Researcher: A methionine sits on a strand of our target, an N-acetyltransferase from a Trueperaceae bacterium, with nanobody side chains gathered around it.

The target sequence is: MSRASSSSEPEVKHNPAQQRFEIVLEEGTAVLVYMKVGDTLIFHHTEVPEALEGKGLASLLAKTGLDFVRENHITAGALCPFVKGYVEKHPEYQDLIKLRH

The starting nanobody is: QVQLVESGGGLVQAGGSLRLSCTASGRTSSIDLMAWFRQAPGKERDRVSAIFLKEGITWYHDSVKGRFTISRDNAKNTVYLQMNSLKPEDTAVYYCAANDMNYGGGYNDAKYWGQGTQVTVSS

Predicted structure:
Amino acid sequence: MSRASSSSEPEVKHNPAQQRFEIVLEEGTAVLVYMKVGDTLIFHHTEVPEALEGKGLASLLAKTGLDFVRENHITAGALCPFVKGYVEKHPEYQDLIKLRH
Amino acid sequence: QVQLVESGGGLVQAGGSLRLSCTASGRTSSIDLMAWFRQAPGKERDRVSAIFLKEGITWYHDSVKGRFTISRDNAKNTVYLQMNSLKPEDTAVYYCAANDMNYGGGYNDAKYWGQGTQVTVSS
Repeated sequence: MSRASSSSEPEVKHNPAQQRFEIVLEEGTAVLVYMKVGDTLIFHHTEVPEALEGKGLASLLAKTGLDFVRENHITAGALCPFVKGYVEKHPEYQDLIKLRH
Repeated sequence: QVQLVESGGGLVQAGGSLRLSCTASGRTSSIDLMAWFRQAPGKERDRVSAIFLKEGITWYHDSVKGRFTISRDNAKNTVYLQMNSLKPEDTAVYYCAANDMNYGGGYNDAKYWGQGTQVTVSS
């Protein structure tokens, strides 16, 4: 019954050495890439492989990244289109955004 | 595809200055981030500075903050690295690098690379 990815919810791993949040599955890796500038994480690229689209992975990455920013008492920049849209739909994160567009 | 050409390297005495240039050609409209990396003898390549071309947001490695300044001239598809107060520890091959919106690489990676220019700082 168990599949490797389906035996548990996809986990988002924070890879600080690569400055990204990632979900690694057999079908590919979804990423949210940032650059840390001072006390701000600038989220500048979101990528979900085509085989993994439609599974809410980009939303899970954005939530995880923004929750990390809140819990660490720092700020965020939303340069990539997905995170911009996510923050518009989830106003609880708007107080974290230093670079609004 | 994008080609990057660096210039401005050379030999300089400690305390001196150099200005590096990197000009991008090809499909440059998709490039959103440009950076300078350096690789010293016996060390891994590491990012020195970066700039988001549309927003103008800059980043500097702690070892160069206050001494190096990255800037851009988007009309010329060119970024510059002004290197002041140079130290022997800044001796390295300096590489220009660039990413576009389709690249998800990590901290020390980039989609496009120049050939590198040598900077040598003598004591």

How do they meet?

Modeller: That is target Met35, contacted by binder Leu33, Arg47, Ala50, Phe52 and Trp59, while CDR3 reaches target Gln18, Gln19, Arg20 and His45. Numbering runs sequentially along each chain, without an antibody scheme. None of these binders has been made or tested, so structures and binding effects alike are predictions. Each round is compared with the best design so far, the reference.

Researcher: In CDR3, the backbones of Met101, Gly104 and Tyr107 hydrogen-bond to target His45, Arg20 and Gln18 respectively. Would you label M101S/G104F/Y107H a gain, a loss or neutral for binding?

Modeller: A large predicted loss. No reliable binding arrangement emerges, so I cannot describe new contacts or single out one change.

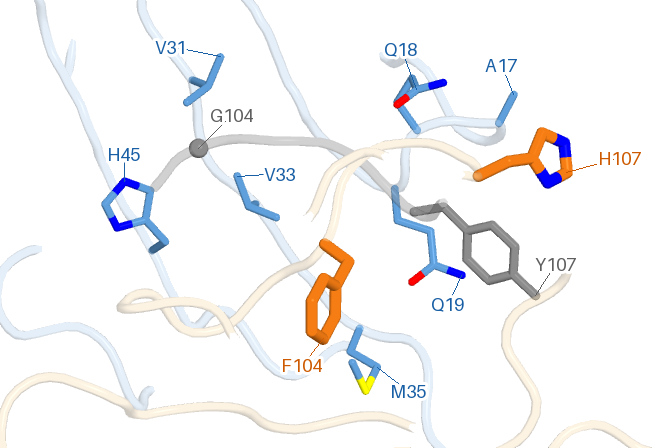
G104F and Y107H overlaid on the earlier pose near target Gln18, Val33 and His45, with old side chains gray, new ones orange and target residues blue. Here and below, any dashes link polar atoms that lie close in one sampled model; only those that persist from model to model count as bonds in the text.

Researcher: In CDR2, Phe52 lies against target Met35, Ile42, His44 and Leu79, and Glu55 against target Leu79. CDR3's Gly105 grazes target Val33. By your best estimate, does F52Y/E55D/G105S strengthen, weaken or preserve binding?

Modeller: Weakens it greatly, by this estimate, and the binder's placement becomes uncertain. A hydroxyl may be unwelcome in Phe52's largely nonpolar surroundings, but its effect is not isolated.

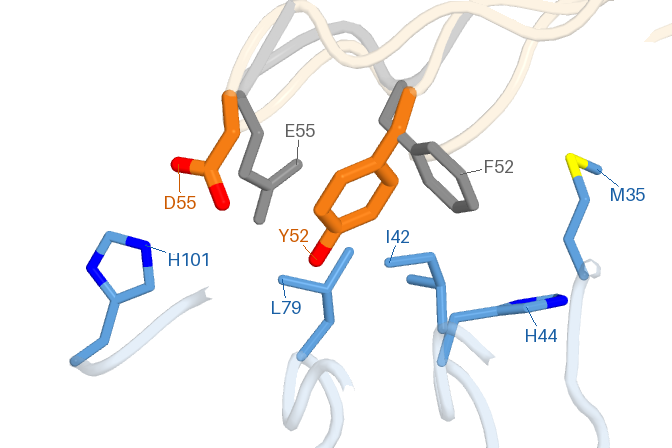
F52Y and E55D overlaid on the earlier pose, with target Met35, Ile42, His44 and Leu79.

Researcher: CDR1's Leu33 touches target Met35, while binder Gly104 and Tyr107 bond to target Arg20 and Gln18. Would L33P/G104A/Y107W hurt the binder's grip?

Modeller: Yes, predicted binding is far weaker, with no dependable pose. Proline might distort CDR1, though either CDR3 change could also be responsible.

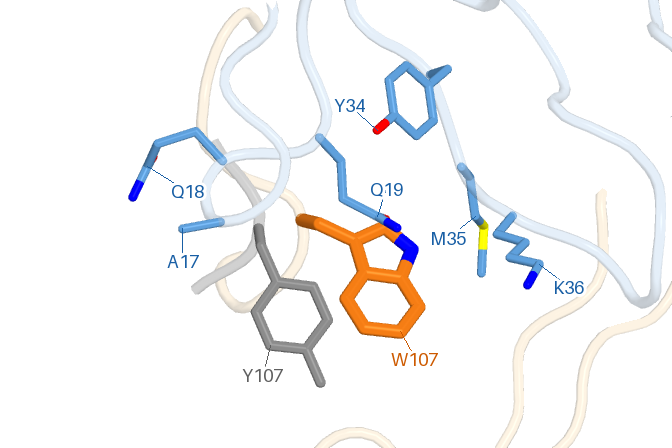
Y107W with target Ala17, Gln18 and Gln19.

Researcher: Asp32 in CDR1 has no lasting contact with the target. Does D32Y leave binding intact?

Modeller: Yes, and it is predicted to improve it. Tyr32 rests against target His44 and hydrogen-bonds to it, so the longer aromatic side chain probably spans a gap that aspartate cannot. This becomes the reference.

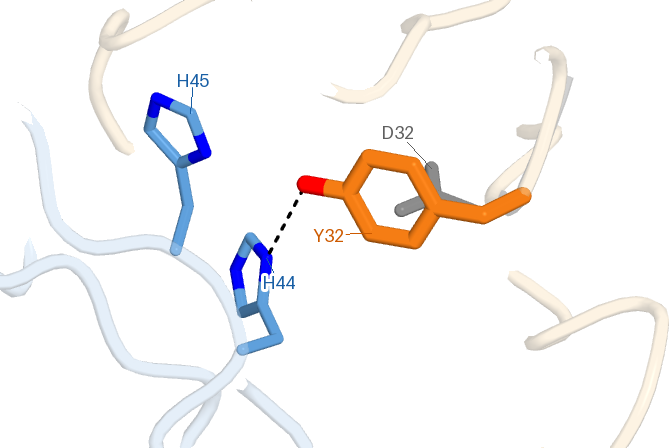
D32Y with target His44 and His45.

Researcher: Binder Glu55 leans on target Leu79. How does E55W change affinity?

Modeller: It is predicted to lower it sharply. Trp55 touches target Leu79 and also His101, so the contacts do not explain the drop. Losing the charge or accommodating a bulky ring may be costly.

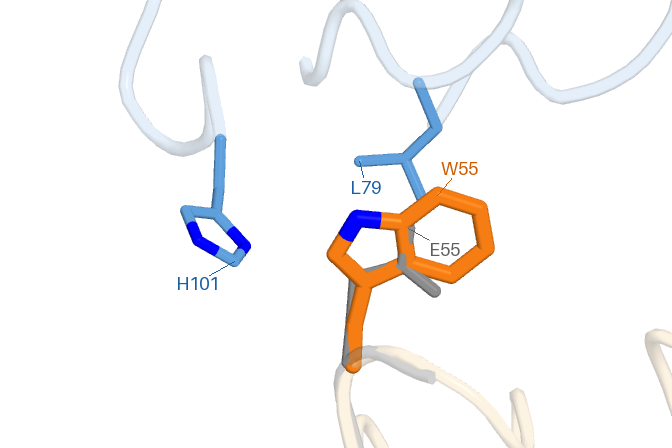
E55W with target Leu79 and His101.

Researcher: CDR3's Gly106 only brushes target Gln18. Is G106P a gain, a loss or neutral?

Modeller: A predicted loss. Pro106 still brushes Gln18, but binder Tyr107 loses its backbone bond to that residue, and framework Arg47 leaves target Met35. The loop may need a backbone shape that glycine allows.

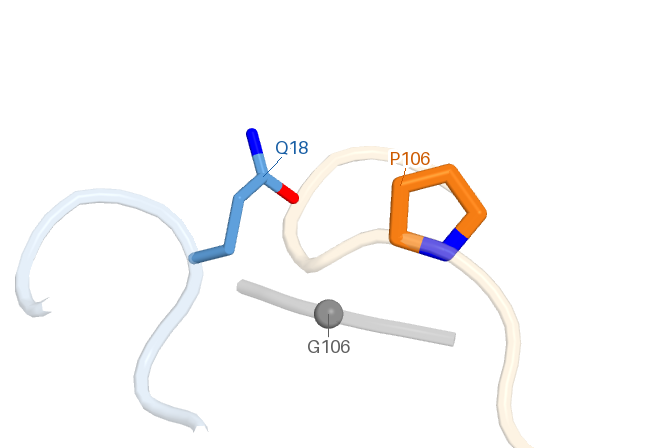
G106P with target Gln18.

Researcher: In CDR3, Asp100 has no stable partner, Met101's backbone bonds to target His45, and Tyr107 bonds to target Gln18 while touching it and Gln19. What is your estimate for D100Q/M101P/Y107P: stronger, weaker or preserved binding?

Modeller: Stronger, by this estimate. Gln100 settles against target Val33, His44 and His45, Pro101 skims target His45 and Glu47, and Pro107 rests on target Gln18. Binder Tyr103 loses its backbone bond to His45. New packing and a stiffer loop may outweigh the lost bonds, though the credit cannot be divided. All three changes join Tyr32 in the reference.

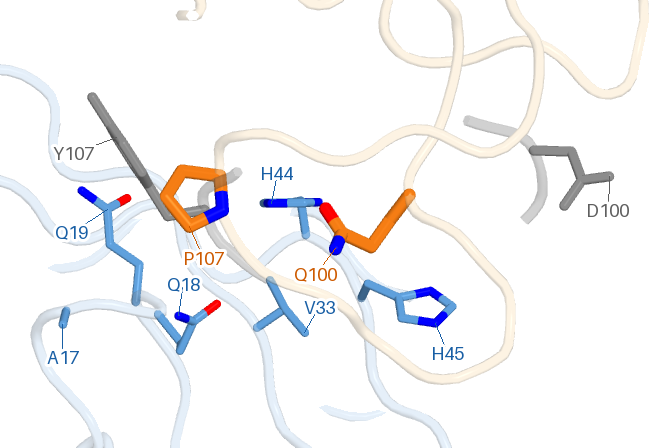
Y107P and D100Q with target Gln18, Val33, His44 and His45.

Researcher: Binder Tyr32 both touches and hydrogen-bonds to target His44. Does Y32P leave binding intact?

Modeller: No, it severely impairs predicted binding. Pro32 makes no consistent target contact. Like aspartate, it fails to engage His44, which suggests that the tyrosine's reach matters.

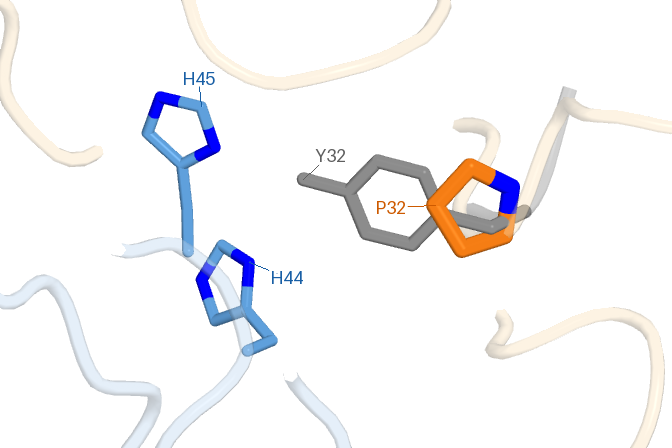
Y32P with target His44 and His45.

Researcher: In this reference, binder Gly106 makes a backbone hydrogen bond to target Gln18. How does G106A change affinity?

Modeller: It probably lowers it, according to the prediction. Ala106 loses the bond and finds no other steady contact. With both alanine and proline faring worse, glycine's flexibility or small size seems useful here.

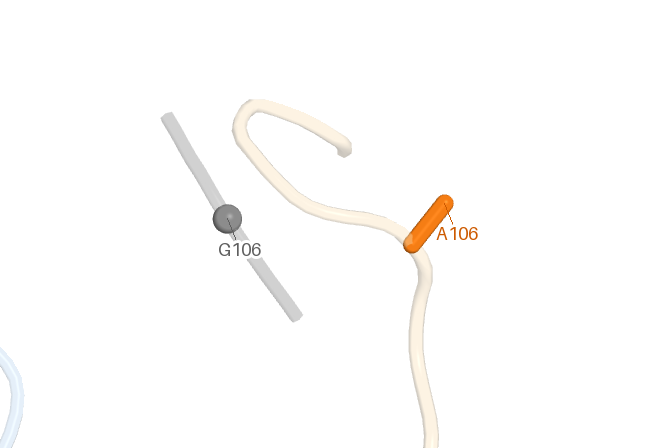
G106A, with the old binder overlaid on the new pose.

Researcher: Binder Glu55 now contacts target Leu79 and His101, binder Ile57 contacts target Leu99, and CDR3's Asn102 grazes target His45 and Glu47. Is E55L/I57Y/N102H a gain, a loss or neutral?

Modeller: A large computed loss. Leu55 keeps target Leu79, Tyr57 meets target Ile42, Arg100 and His101, and His102 hydrogen-bonds to target Glu47. However, binder Gln100 comes away from target Val33 and His45, so the new contacts may come at the expense of the existing fit.

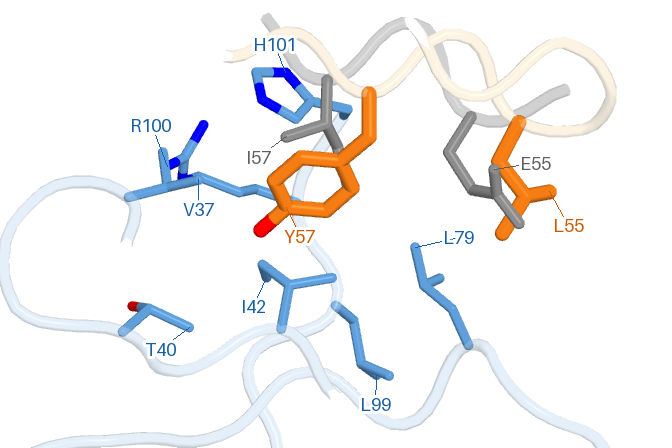
I57Y and E55L with target Ile42, Leu79, Leu99, Arg100 and His101.

Researcher: Binder Gln100 lies against target Val33, His44 and His45. Further along CDR3, Gly104's backbone bonds to target Glu47, and Gly105 skims target Gln18 and Arg20. Do you estimate that Q100R/G104S/G105E strengthens, weakens or preserves binding?

Modeller: Weakens it greatly, by this estimate. Binder Arg100 retains only His44, while Ser104 and Glu105 scarcely reach Arg20. Binder Tyr32 also loses its hold on target His44. The long arginine may displace it, but that is not isolated.

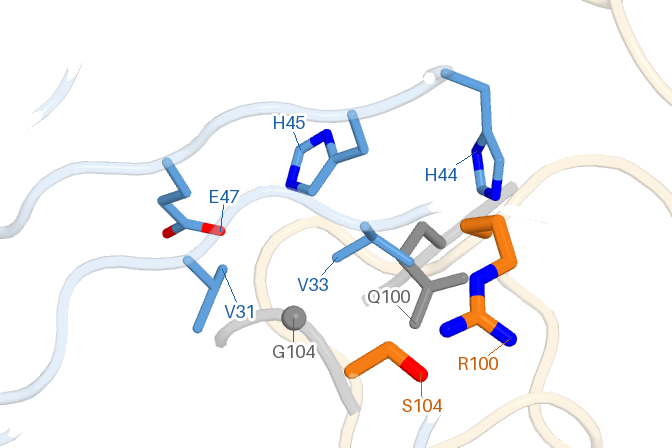
Q100R and G104S with target Val33, His44, His45 and Glu47.

Researcher: CDR3's Tyr103 bonds through its backbone to target Glu47. Would Y103F hurt the grip?

Modeller: No, binding is expected to hold about steady. Phe103 keeps that bond and lies against target Glu47, Val48 and Pro49. The hydroxyl appears dispensable in this setting, but the reference keeps tyrosine.

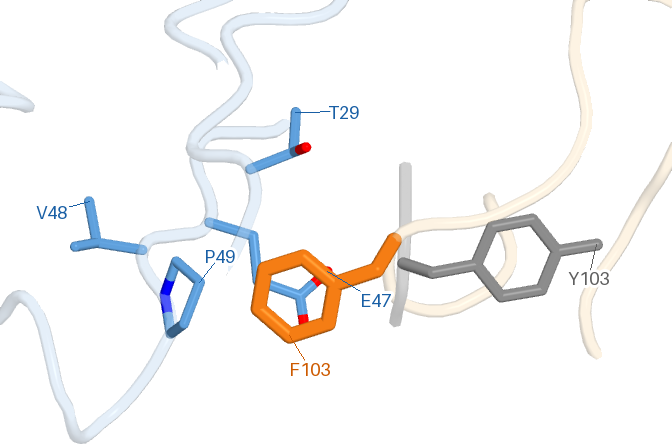
Y103F with target Thr29, Glu47, Val48 and Pro49.

Researcher: Binder Gly104 also has its backbone bond to target Glu47. Does G104P leave binding intact?

Modeller: Yes, and modelled binding improves. Pro104's backbone bonds to target Arg20 instead, and binder Tyr103 gains contact with target Arg20 and Val31. Proline's carbonyl can still accept a hydrogen bond, and its ring may hold the loop in a shape that seats its neighbour. The reference takes on G104P.

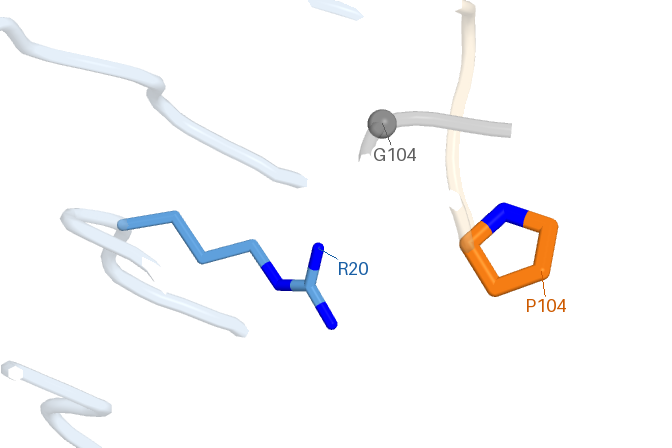
G104P with target Arg20, the old binder overlaid on the new pose.

Researcher: Binder Leu33 sits against target Met35. How does L33F change affinity?

Modeller: The prediction is that it lowers it. Phe33 still touches Met35, but binder Trp59 loses its hydrogen bond to the backbone of target Lys36. The larger ring may disturb the cluster around the methionine.

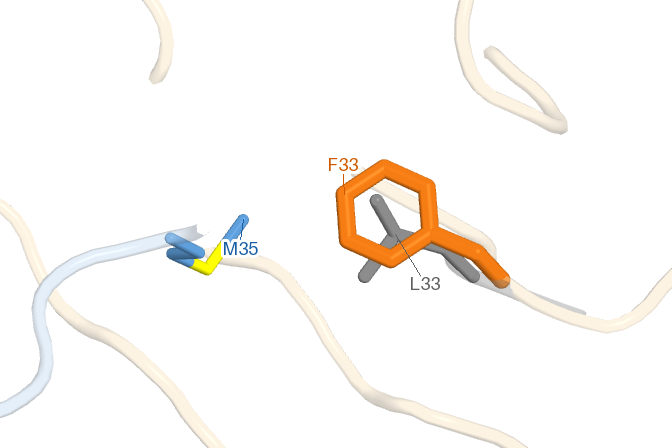
L33F with target Met35.

Researcher: In CDR2, Ala50 touches target Met35, Ile57 now touches target Val37, Leu79 and His101, and Thr58 grazes target Val37. How would you label A50M/I57D/T58V: gain, loss or neutral?

Modeller: A large predicted loss, with no trustworthy placement of the binder. Crowding beside Met35 and putting a charge against nonpolar residues are both plausible causes, which this round cannot separate.

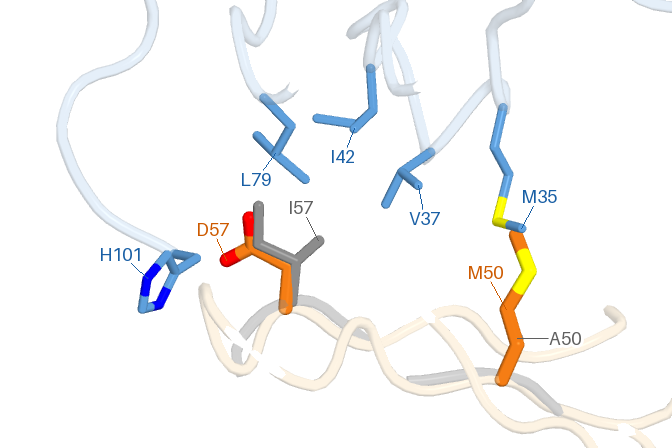
I57D and A50M overlaid on the earlier pose, with target Met35, Val37 and Leu79.

Researcher: Returning to binder Leu33 and its contact with target Met35, does L33R strengthen, weaken or preserve binding, by your estimate?

Modeller: Weakens it greatly, by this estimate, and the complex is too uncertain to read contacts from. Arginine is long and charged. Taken with the phenylalanine result, this suggests a preference for a moderately sized nonpolar side chain.

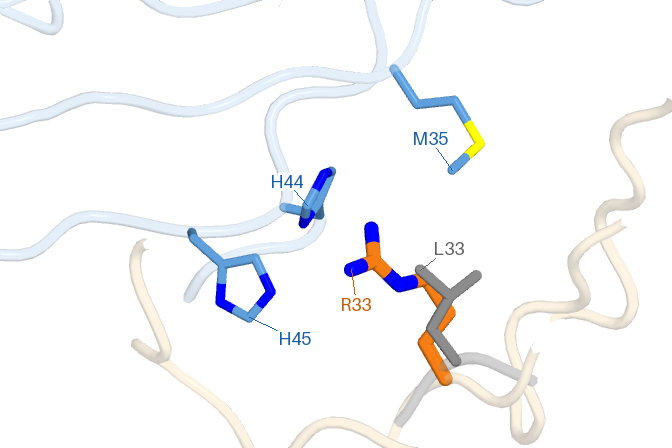
L33R with target Met35, His44 and His45.

Researcher: Binder Glu55 rests on target Leu79 and His101. Would E55S hurt the grip?

Modeller: Yes, computed binding is much weaker. Ser55 has no persistent target contact, and binder Tyr103 loses its backbone bond to target Glu47. Serine probably lacks the necessary reach, as well as the charge.

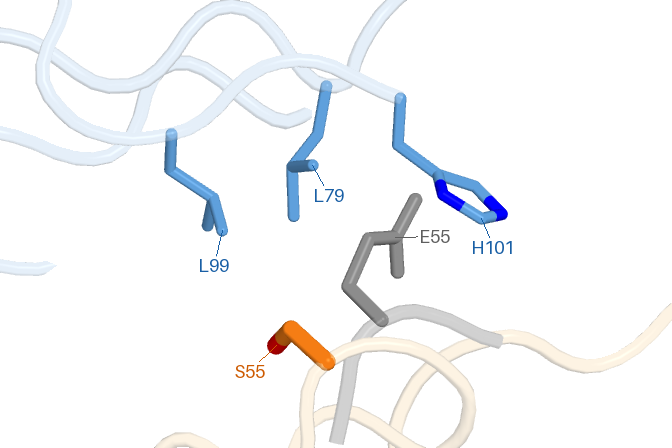
E55S with target Leu79, Leu99 and His101.

Researcher: Starting from those same Glu55 contacts, does E55L alone leave binding intact?

Modeller: No, it is predicted to impair binding, though less than serine does. Leu55 touches target Leu79, Leu99 and His101, so lost packing is no explanation. Since tryptophan, serine and leucine all fall short, glutamate's charge may contribute, although no salt bridge is evident.

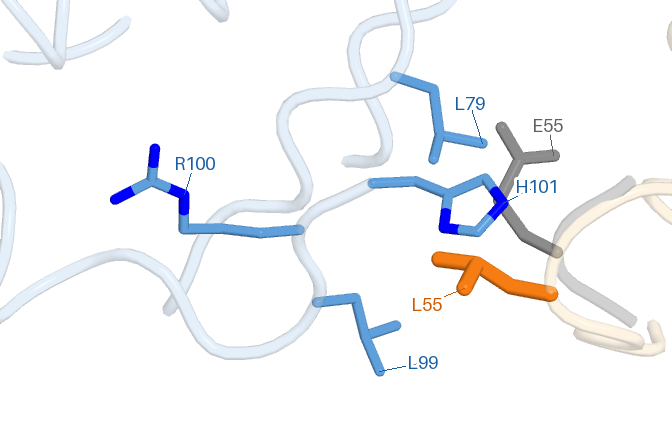
E55L with target Leu79, Leu99, Arg100 and His101.

Researcher: Binder Gln100 currently contacts target Val33 and His44. How does Q100E change affinity?

Modeller: It is expected to lower it sharply. Glu100 holds no steady contact and the binder shifts, with its Arg47 leaving target Met35 and its Tyr103 leaving target Arg20 and Thr29. Glutamate is nearly glutamine's shape, so the likely cost is burying a negative charge. The original aspartate also lacks a stable contact here.

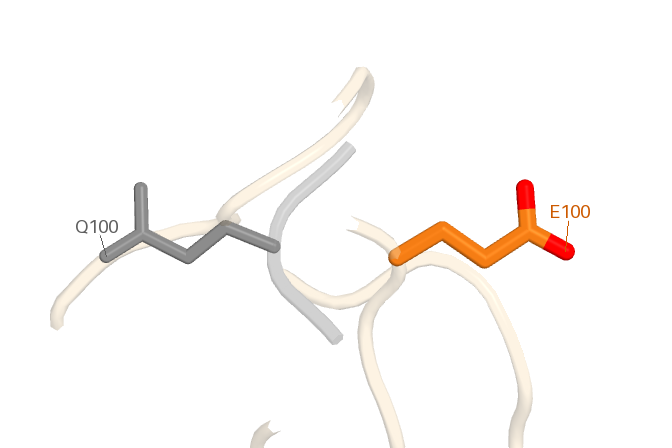
Q100E, with the old binder overlaid on the new pose.

Researcher: Which design comes out best overall?

Modeller: The one carrying D32Y/D100Q/M101P/G104P/Y107P. It is predicted to bind far better than the start, with a confidently modelled interface.

Its sequence is: QVQLVESGGGLVQAGGSLRLSCTASGRTSSIYLMAWFRQAPGKERDRVSAIFLKEGITWYHDSVKGRFTISRDNAKNTVYLQMNSLKPEDTAVYYCAANQPNYPGGPNDAKYWGQGTQVTVSS

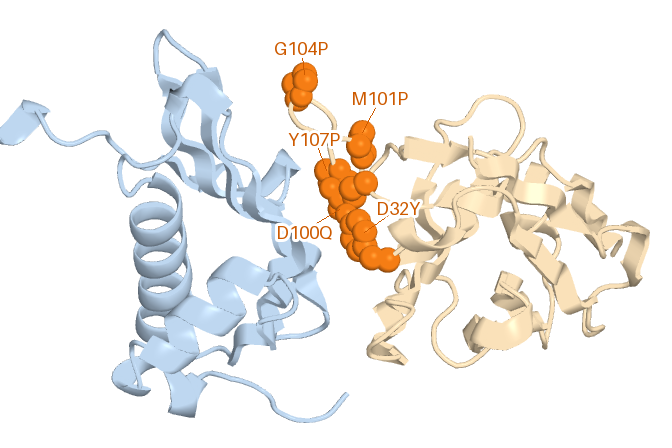
The whole final complex, with the target pale blue, the binder pale orange and side chains that differ from the start as orange spheres.

Researcher: What does this target want from a binder?

Modeller: The predictions favor a snug, mostly nonpolar cluster around target Met35, formed by binder Leu33, Ala50, Phe52 and Trp59 with Arg47 alongside. Binder Ile57 extends it to target Val37 and Leu79, and Trp59 bonds to the backbone of target Lys36. Within that group only position 33 is varied alone, and leucine is preferred to a larger or charged residue.

At target His44, they favor an aromatic hydrogen-bonding partner, binder Tyr32, together with neutral Gln100. Beside target Leu79 and His101, they prefer binder Glu55. In CDR3 they favor Pro104 against target Arg20 and glycine at 106, and accept tyrosine or phenylalanine at 103, at least before Pro104 is added. The prolines at 101 and 107 are supported only in combination with Gln100.

They argue against bulk or positive charge at binder position 33, negative charge at 100, proline at 32, and replacing Glu55 or Gly106. Extra contacts alone do not ensure better predicted binding, especially when existing ones around target Met35 or the His44 and His45 pair are lost.